An arginine on a strand near the N terminus stands out in the binding site of this target, a Rieske domain-containing protein from Planctomycetota. The binder is a nanobody (VHH). All structures and binding effects described here are computed, and none has been measured.

Target sequence: MSEFQRVASVDDIAPGERIAAIVDDVPVLVLRVGDNYYCIEDVCTHDGQPLTDGPLEGNEITCPRHGARFDVTSGAALSMPAFEAVPTYEVKIEDGAVLVSVT

Starting nanobody sequence: DVQLVESGGGLVQPGGSLRLSCAYSGSTSSIKYIDWYRQAPGKERELVAGIDVGSSGAADSTNYADSVKGRFTISRDSAKNTVYLQMNSLKPEDTAVYYCNALVKRGGYPYNYWGQGTQVTVSS

Here is the predicted structure of the unmutated complex.
Amino acid sequence: MSEFQRVASVDDIAPGERIAAIVDDVPVLVLRVGDNYYCIEDVCTHDGQPLTDGPLEGNEITCPRHGARFDVTSGAALSMPAFEAVPTYEVKIEDGAVLVSVT
Amino acid sequence: DVQLVESGGGLVQPGGSLRLSCAYSGSTSSIKYIDWYRQAPGKERELVAGIDVGSSGAADSTNYADSVKGRFTISRDSAKNTVYLQMNSLKPEDTAVYYCNALVKRGGYPYNYWGQGTQVTVSS
């Protein structure tokens, strides 16, 4: 059962940018790629460090510590040293509000 | 820290009206959004309406769930640190506990603060 809550409005996140949020004690990144919004857990599965400030190019975020790359749409690990996916979470848009559920 | 106190709930007949109030206090300068959610028995909590209270623009930006558009209006009185939800043309499916929520942006992370809720019952 999903419990969505607002983390932003659509215009709070510029295209190609992200925000960090804590939703029900889960640290997440909410990322805007074009006109689409995605949510991943704010953790590099290689070393457990945040992805918060990682470069985002297209659908790929790079861990700032060791360069592991992840697909933000699926959470998939795209390069060593990471091989585990990052958890992803549902995002929905309601009348310009960006809502996230981690449940 | 932010504190929220809801009021104005009650029992009303279908087609009636209520106005909910959300008084906010504490570290209020960091509040970006005040939102109303509702939760009916056995259902998920859902966003009903929200208002941008943190921007200094000429008009408040508002948003509504499709199920309440045209019937509910959110507004604010910044001098009283209070947000209102005017609920008109109430229906039995509007029966729920209504929660006020503040989204606060401090230290780079948004945080949500919740009120205790106020019951709205629309008798069929």

Residues are numbered sequentially along each chain, not by an antibody scheme. In the starting model, that arginine, target Arg6, meets binder Tyr33, Asp35, Tyr37 and Asn63. The nanobody framework forms salt bridges with target Glu3 and Asp95, while the CDR3 loop covers target Val7 and the strand from Ala20 to Ile22. Each candidate changes the current lead, the best nanobody so far, beginning with the starting design.

The first candidate has arginine in place of Tyr33, a CDR1 residue that rests against target Arg6 and Ala8 and hydrogen-bonds to target Ser9 and Asp12. With this change in place, the target is predicted to be engaged far worse than by the starting design. No reliable pose emerges, though a positive charge beside target Arg6 is a plausible cause.

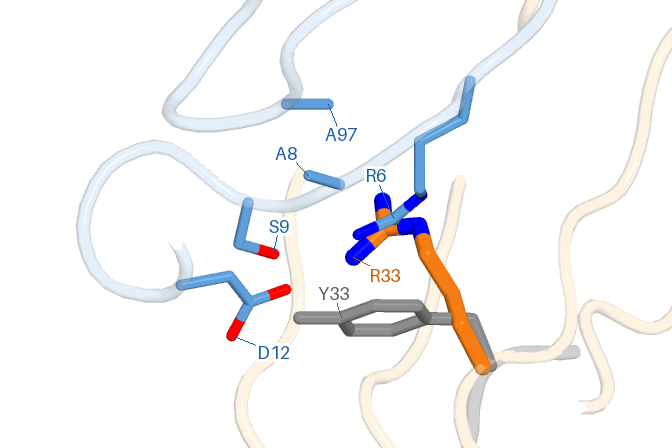
Arginine (orange) in place of Tyr33 (gray), laid onto the earlier design's pose, with target Arg6, Ala8, Ser9 and Asp12 in blue. Here and below, any dashes link polar atoms that lie close in one sampled model; the text counts only contacts that most of the models share.

The next candidate has alanine in place of Asp35, the CDR1 residue that forms a salt bridge with target Arg6. This variant is modelled to bind far less tightly than the current lead. Its placement is uncertain, probably because alanine leaves the arginine without its charged partner.

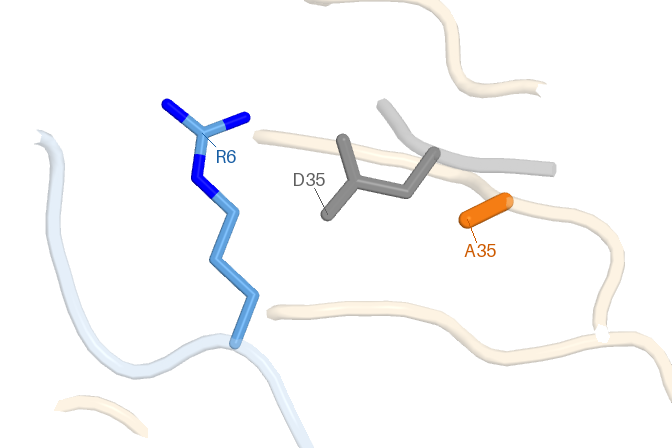
Alanine in place of Asp35, with target Arg6.

In CDR3, alanine in place of Gly108 alters a position with no consistent target contact. The change makes predicted binding much stronger and is carried forward. Ala108 only grazes target Ala20, but binder Tyr33 gains a hydrogen bond to the backbone of target Ser9, and binder Arg45 settles against target Glu3. Alanine is less flexible than glycine and may steady the loop.

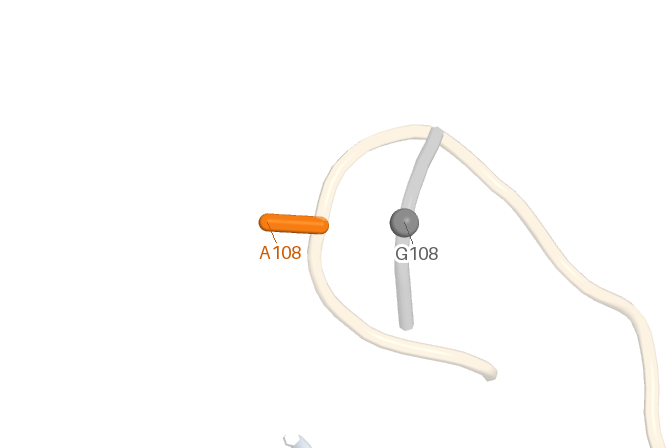
Alanine in place of Gly108, with no target residue near enough to be drawn.

Another candidate combines glutamine in place of CDR1 Lys32 with glycine in place of Ala108. The old residues lightly touch target Asp12 and Ala20, respectively. With both changes in place, the target is expected to be engaged worse than by the current lead. Gln32 keeps its light contact, Gly108 has none that persists, and binder Tyr33 loses its hold on target Ala8 and the Ser9 backbone. Given the preceding result, the return to glycine is the likelier cause.

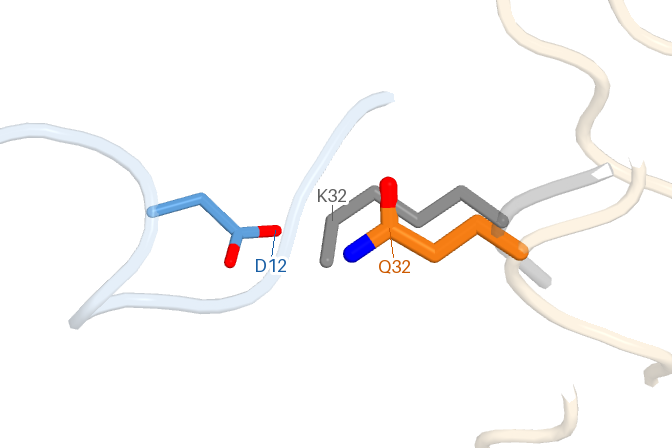
Glutamine in place of Lys32, with target Asp12.

Methionine in place of Tyr33 exchanges the side chain that contacts target Arg6, Ala8, Ser9 and Asp12. The variant is computed to bind far less tightly than the current lead. It has no dependable pose, but a flexible chain may reproduce neither the ring's packing nor the hydroxyl's hydrogen bonds.

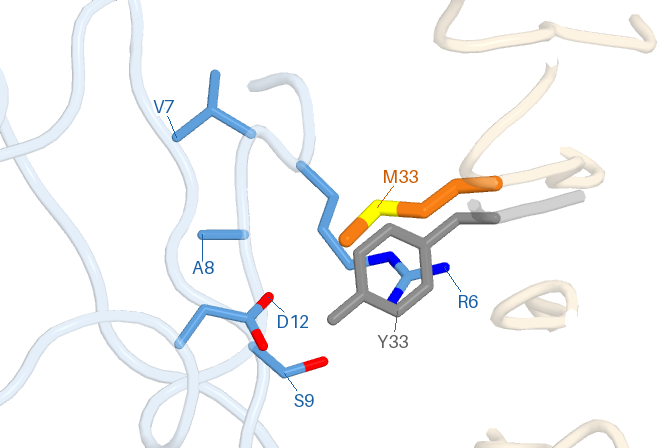
Methionine in place of Tyr33, with target Arg6, Val7, Ala8, Ser9 and Asp12.

Glutamine in place of Lys32, which brushes target Asp12, next appears alone. It makes predicted binding essentially no different, and the current lead stays. Gln32 has no lasting target contact, suggesting that the lysine contributes little and that Gly108 accounts for the loss in the earlier pair.

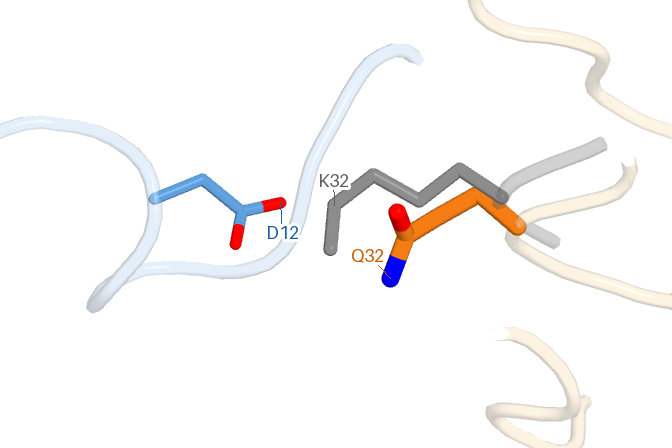
Glutamine in place of Lys32 as a single change, with target Asp12.

The following candidate has asparagine in place of Ala108, at the edge of target Ala20. With asparagine there, the target is predicted to be engaged worse than by the current lead. The same faint contact remains, so the contacts do not explain the loss.

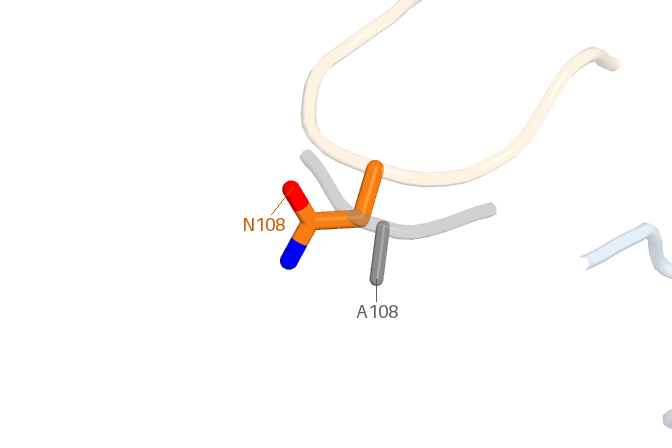
Asparagine in place of Ala108, with no target residue close enough to show.

Arginine in place of Leu103 alters a CDR3 residue that lies against target Arg6 and Val7. This variant is modelled to bind far less tightly than the current lead. The complex has no well-defined arrangement; a long, positive side chain probably suits neither the nonpolar valine nor the target's own arginine.

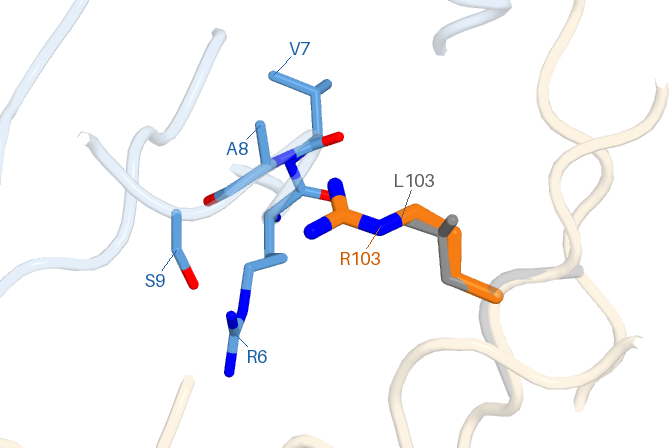
Arginine in place of Leu103, laid onto the earlier design's pose, with target Arg6, Val7, Ala8 and Ser9.

Valine in place of Leu103 presents a different nonpolar side chain to target Arg6 and Val7. It makes predicted binding much weaker. Val103 scarcely reaches either residue, and binder Tyr109 loses a hydrogen bond to target Asp42. The position appears to need leucine's reach as well as its hydrophobicity.

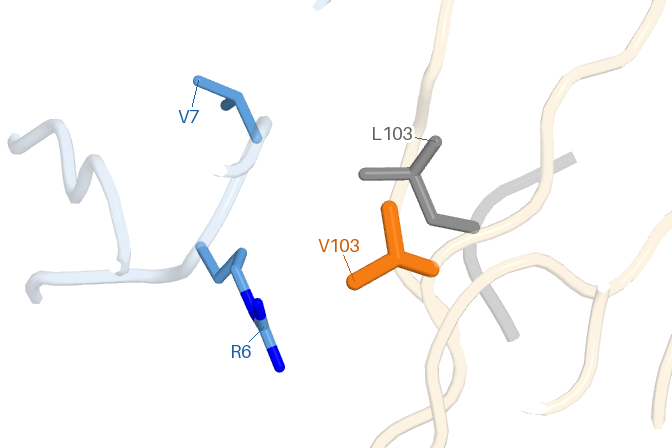
Valine in place of Leu103, with target Arg6 and Val7.

In CDR2, aspartate in place of Gly50 adds a side chain where the binder only skims target Arg6. With this change in place, the target is expected to be engaged far worse than by the current lead. No trustworthy pose results. Despite its complementary charge, the aspartate may crowd an arginine already paired with binder Asp35.

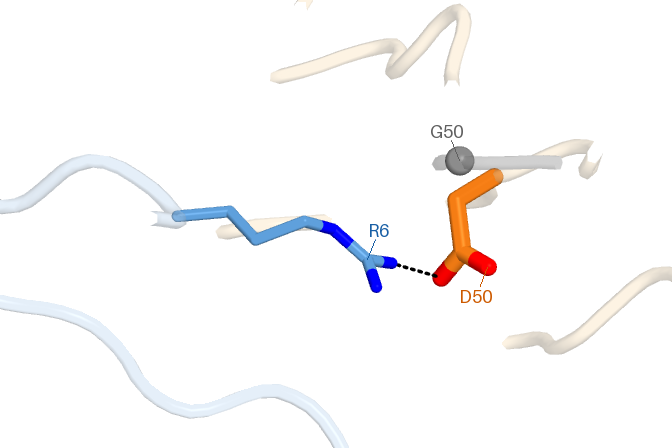
Aspartate in place of Gly50, with target Arg6.

The next candidate has isoleucine in place of Tyr33 and threonine in place of CDR3 Asn112. The tyrosine contacts target Arg6, Ala8, Ser9 and Asp12, while the asparagine grazes target Gln5 and Ile22. The variant is computed to bind about as tightly as the current lead, which is retained. Ile33 keeps the packing against target Arg6 and Ala8 without the hydrogen bonds, and Thr112 brushes target Gln5. Binder Asp52 now bonds to target Ser9, although it nears the like charge of target Asp12. Retained packing and this substitute bond may compensate, but neither change is isolated.

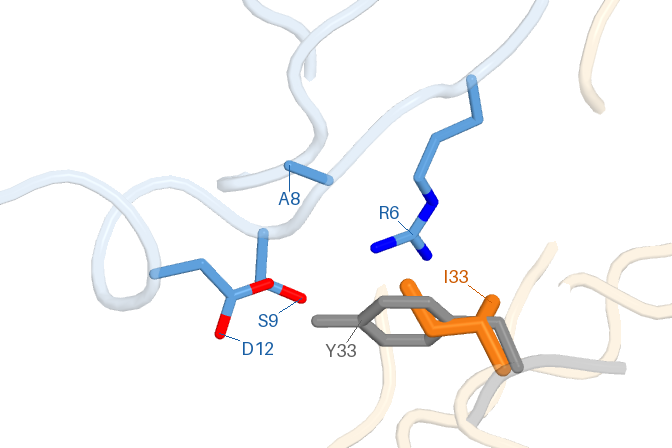
Isoleucine in place of Tyr33, with target Arg6, Ala8, Ser9 and Asp12.

Tyrosine in place of Lys32 comes with phenylalanine in place of CDR3 Tyr109. Lys32 lightly touches target Asp12, whereas Tyr109 lies along target Ala20, Ala21 and Ile22 and hydrogen-bonds to target Asp42. Together the changes make predicted binding much weaker. Tyr32 finds no stable contact, and Phe109 loses target Ala21 and Asp42. The missing hydroxyl is a likely cause, though Tyr32 may contribute.

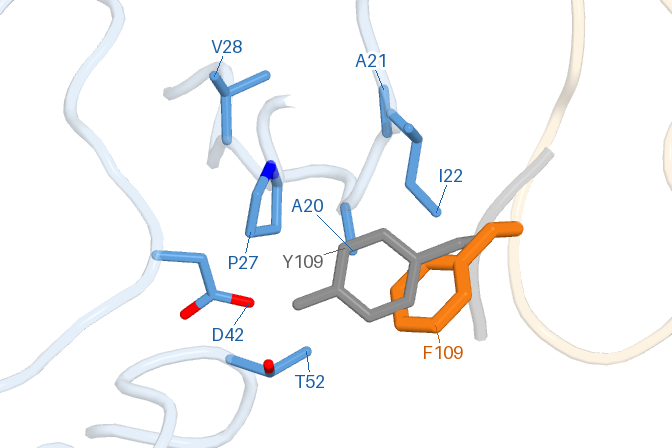
Phenylalanine in place of Tyr109, with target Ala20, Ala21, Ile22, Pro27 and Asp42.

Threonine in place of Gly50 revisits the marginal contact with target Arg6. With threonine there, the target is predicted to be engaged worse than by the current lead. Thr50 hydrogen-bonds to that arginine and the framework gains polar contacts, but binder Tyr33 loses target Ala8 and the Ser9 backbone. A side chain here may shift the binder at a cost that the new bonds do not repay.

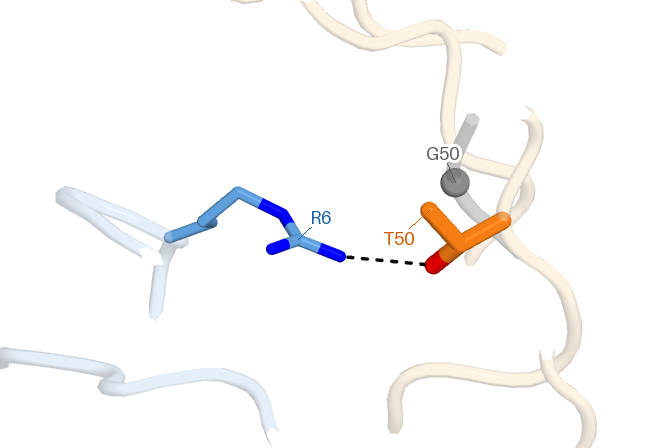
Threonine in place of Gly50, with target Arg6.

Tryptophan in place of Asp35 again exchanges the salt-bridge partner of target Arg6. The variant is modelled to bind far less tightly than the current lead. As with alanine, no convincing pose is found. Losses with both a small and a large neutral residue point to a need for the negative charge.

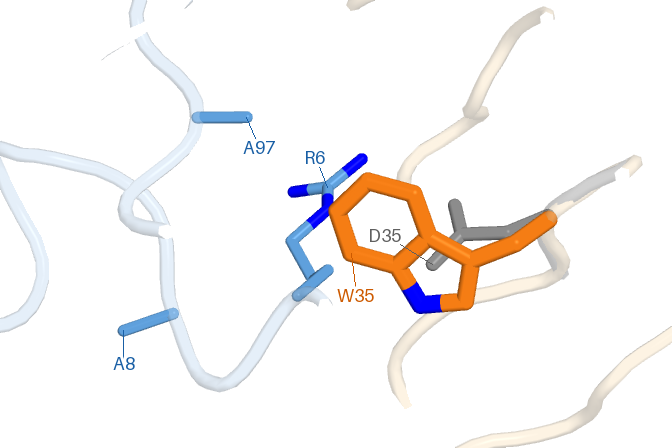
Tryptophan in place of Asp35, laid onto the earlier design's pose, with target Arg6, Ala8 and Ala97.

Another CDR3 candidate has valine in place of Ala108, which grazes target Ala20, and phenylalanine in place of Tyr111, which has no persistent target contact in the current lead. The pair makes predicted binding stronger, and both changes are carried forward. Val108 lightly touches target Ala20 and Thr52, while Phe111 has no regular partner. These contacts explain little, and the gain cannot be assigned to either change.

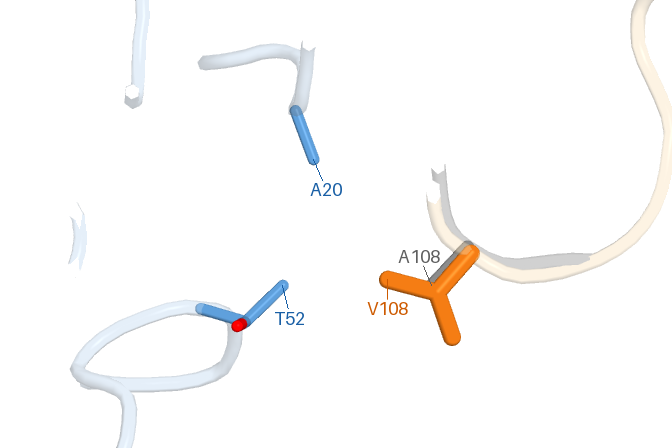
Valine in place of Ala108, with target Ala20 and Thr52.

Tryptophan in place of Tyr33 is paired with glycine in place of CDR3 Pro110. The tyrosine meets target Arg6, Ala8, Ser9 and Asp12, and the proline rests on target Ala21. With both changes in place, the target is expected to be engaged far worse than by the current lead. Trp33 covers target Arg6, Val7 and Ala8 without tyrosine's hydrogen bonds, and Gly110 forms backbone hydrogen bonds with target Ala20 and Ile22. Target Arg6 gains a salt bridge to binder Asp52 but loses its bond to binder Asn63. Rearrangement around the arginine, a looser loop, or both could be responsible.

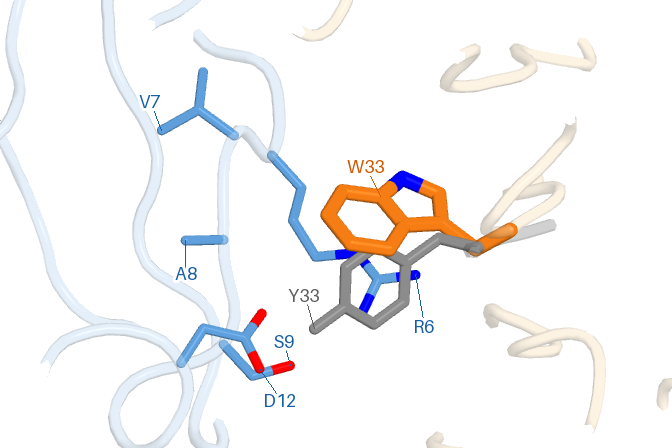
Tryptophan in place of Tyr33, with target Arg6, Val7, Ala8, Ser9 and Asp12.

The next candidate has glutamate in place of Gly50, which skims target Arg6, and serine in place of Asn112, which brushes target Gln5 and Ile22. It is computed to bind far less tightly than the current lead. The pose is unresolved, but the other results at position 50 make crowding by glutamate the likelier explanation.

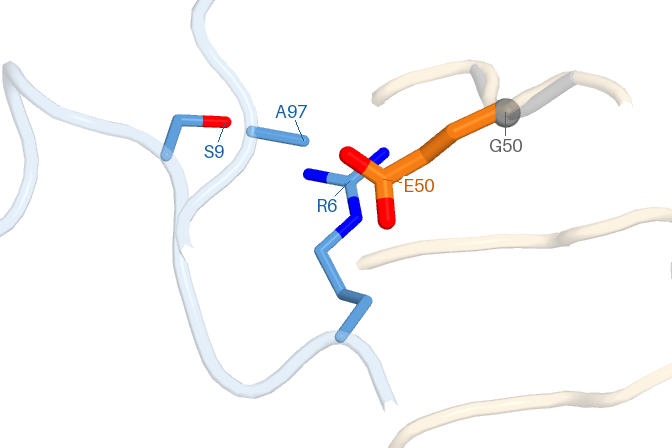
Glutamate in place of Gly50, laid onto the earlier design's pose, with target Arg6, Ser9 and Ala97.

Methionine in place of Pro110 alters the residue resting on target Ala21. The change makes predicted binding stronger and is kept. Met110 preserves that contact and pairs its backbone with those of target Ala20 and Ile22. Binder Leu103, Phe111 and Asn112 gain contacts with target Arg6, Ile22 and Gln5, respectively, although binder Tyr33 loses target Ala8 and the Ser9 backbone. Proline lacks a backbone NH, so replacing it probably permits the pairing. The Gly110 variant shows the same bonds, however, so they do not guarantee a gain.

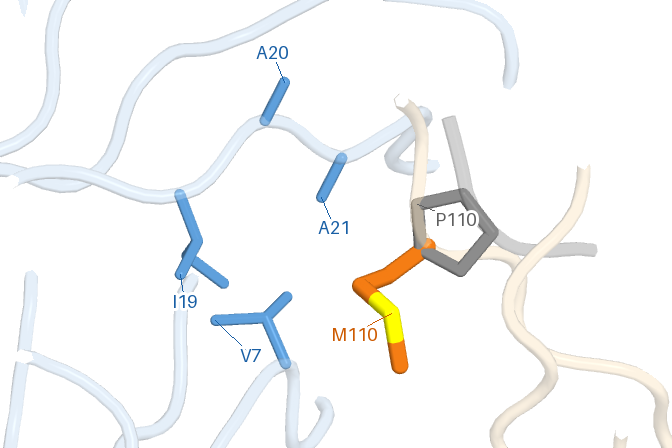
Methionine in place of Pro110, with target Val7, Ile19, Ala20 and Ala21.

This candidate is the best overall, with valine in place of Gly108, methionine in place of Pro110 and phenylalanine in place of Tyr111. It is predicted to bind far better than the starting design, and its interface is modelled with confidence.

Final nanobody sequence: DVQLVESGGGLVQPGGSLRLSCAYSGSTSSIKYIDWYRQAPGKERELVAGIDVGSSGAADSTNYADSVKGRFTISRDSAKNTVYLQMNSLKPEDTAVYYCNALVKRGVYMFNYWGQGTQVTVSS

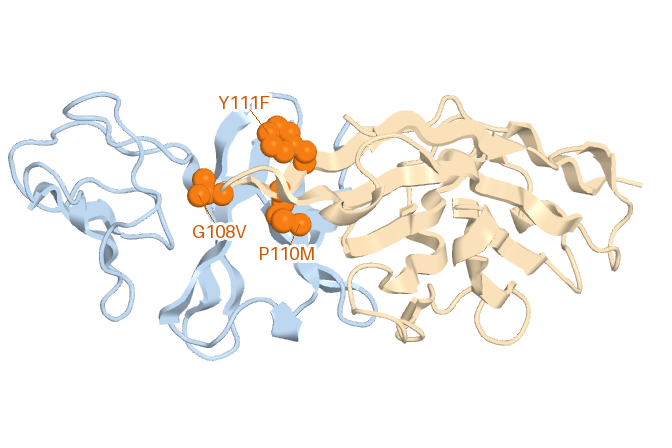
The final complex, with the target in pale blue, the binder in pale orange and the side chains that differ from the start as orange spheres.

Against this target, the predictions favor a binder that surrounds target Arg6 with an aspartate at position 35, a leucine at 103 and room left by a glycine at 50. Binder position 33 suits tyrosine, which both packs and hydrogen-bonds; isoleucine matches it in the company of Thr112. The framework contacts of Tyr37, Arg45, Leu47, Asn63, Tyr64 and Lys69 appear in both the starting and final designs, though no candidate tests them.

Along the target strand from Ala20 to Ile22, the predictions favor a small nonpolar residue at binder position 108, a tyrosine at 109 that reaches target Asp42, and a residue at 110 that, like methionine, offers both a backbone NH and a packing side chain. Binder Phe111 fits this arrangement, although its own contribution is unknown. They disfavor added positive charge beside target Arg6, loss of its acidic partner, methionine at binder position 33, the side chains tried at 50, a shorter residue at 103, and glycine or asparagine at 108.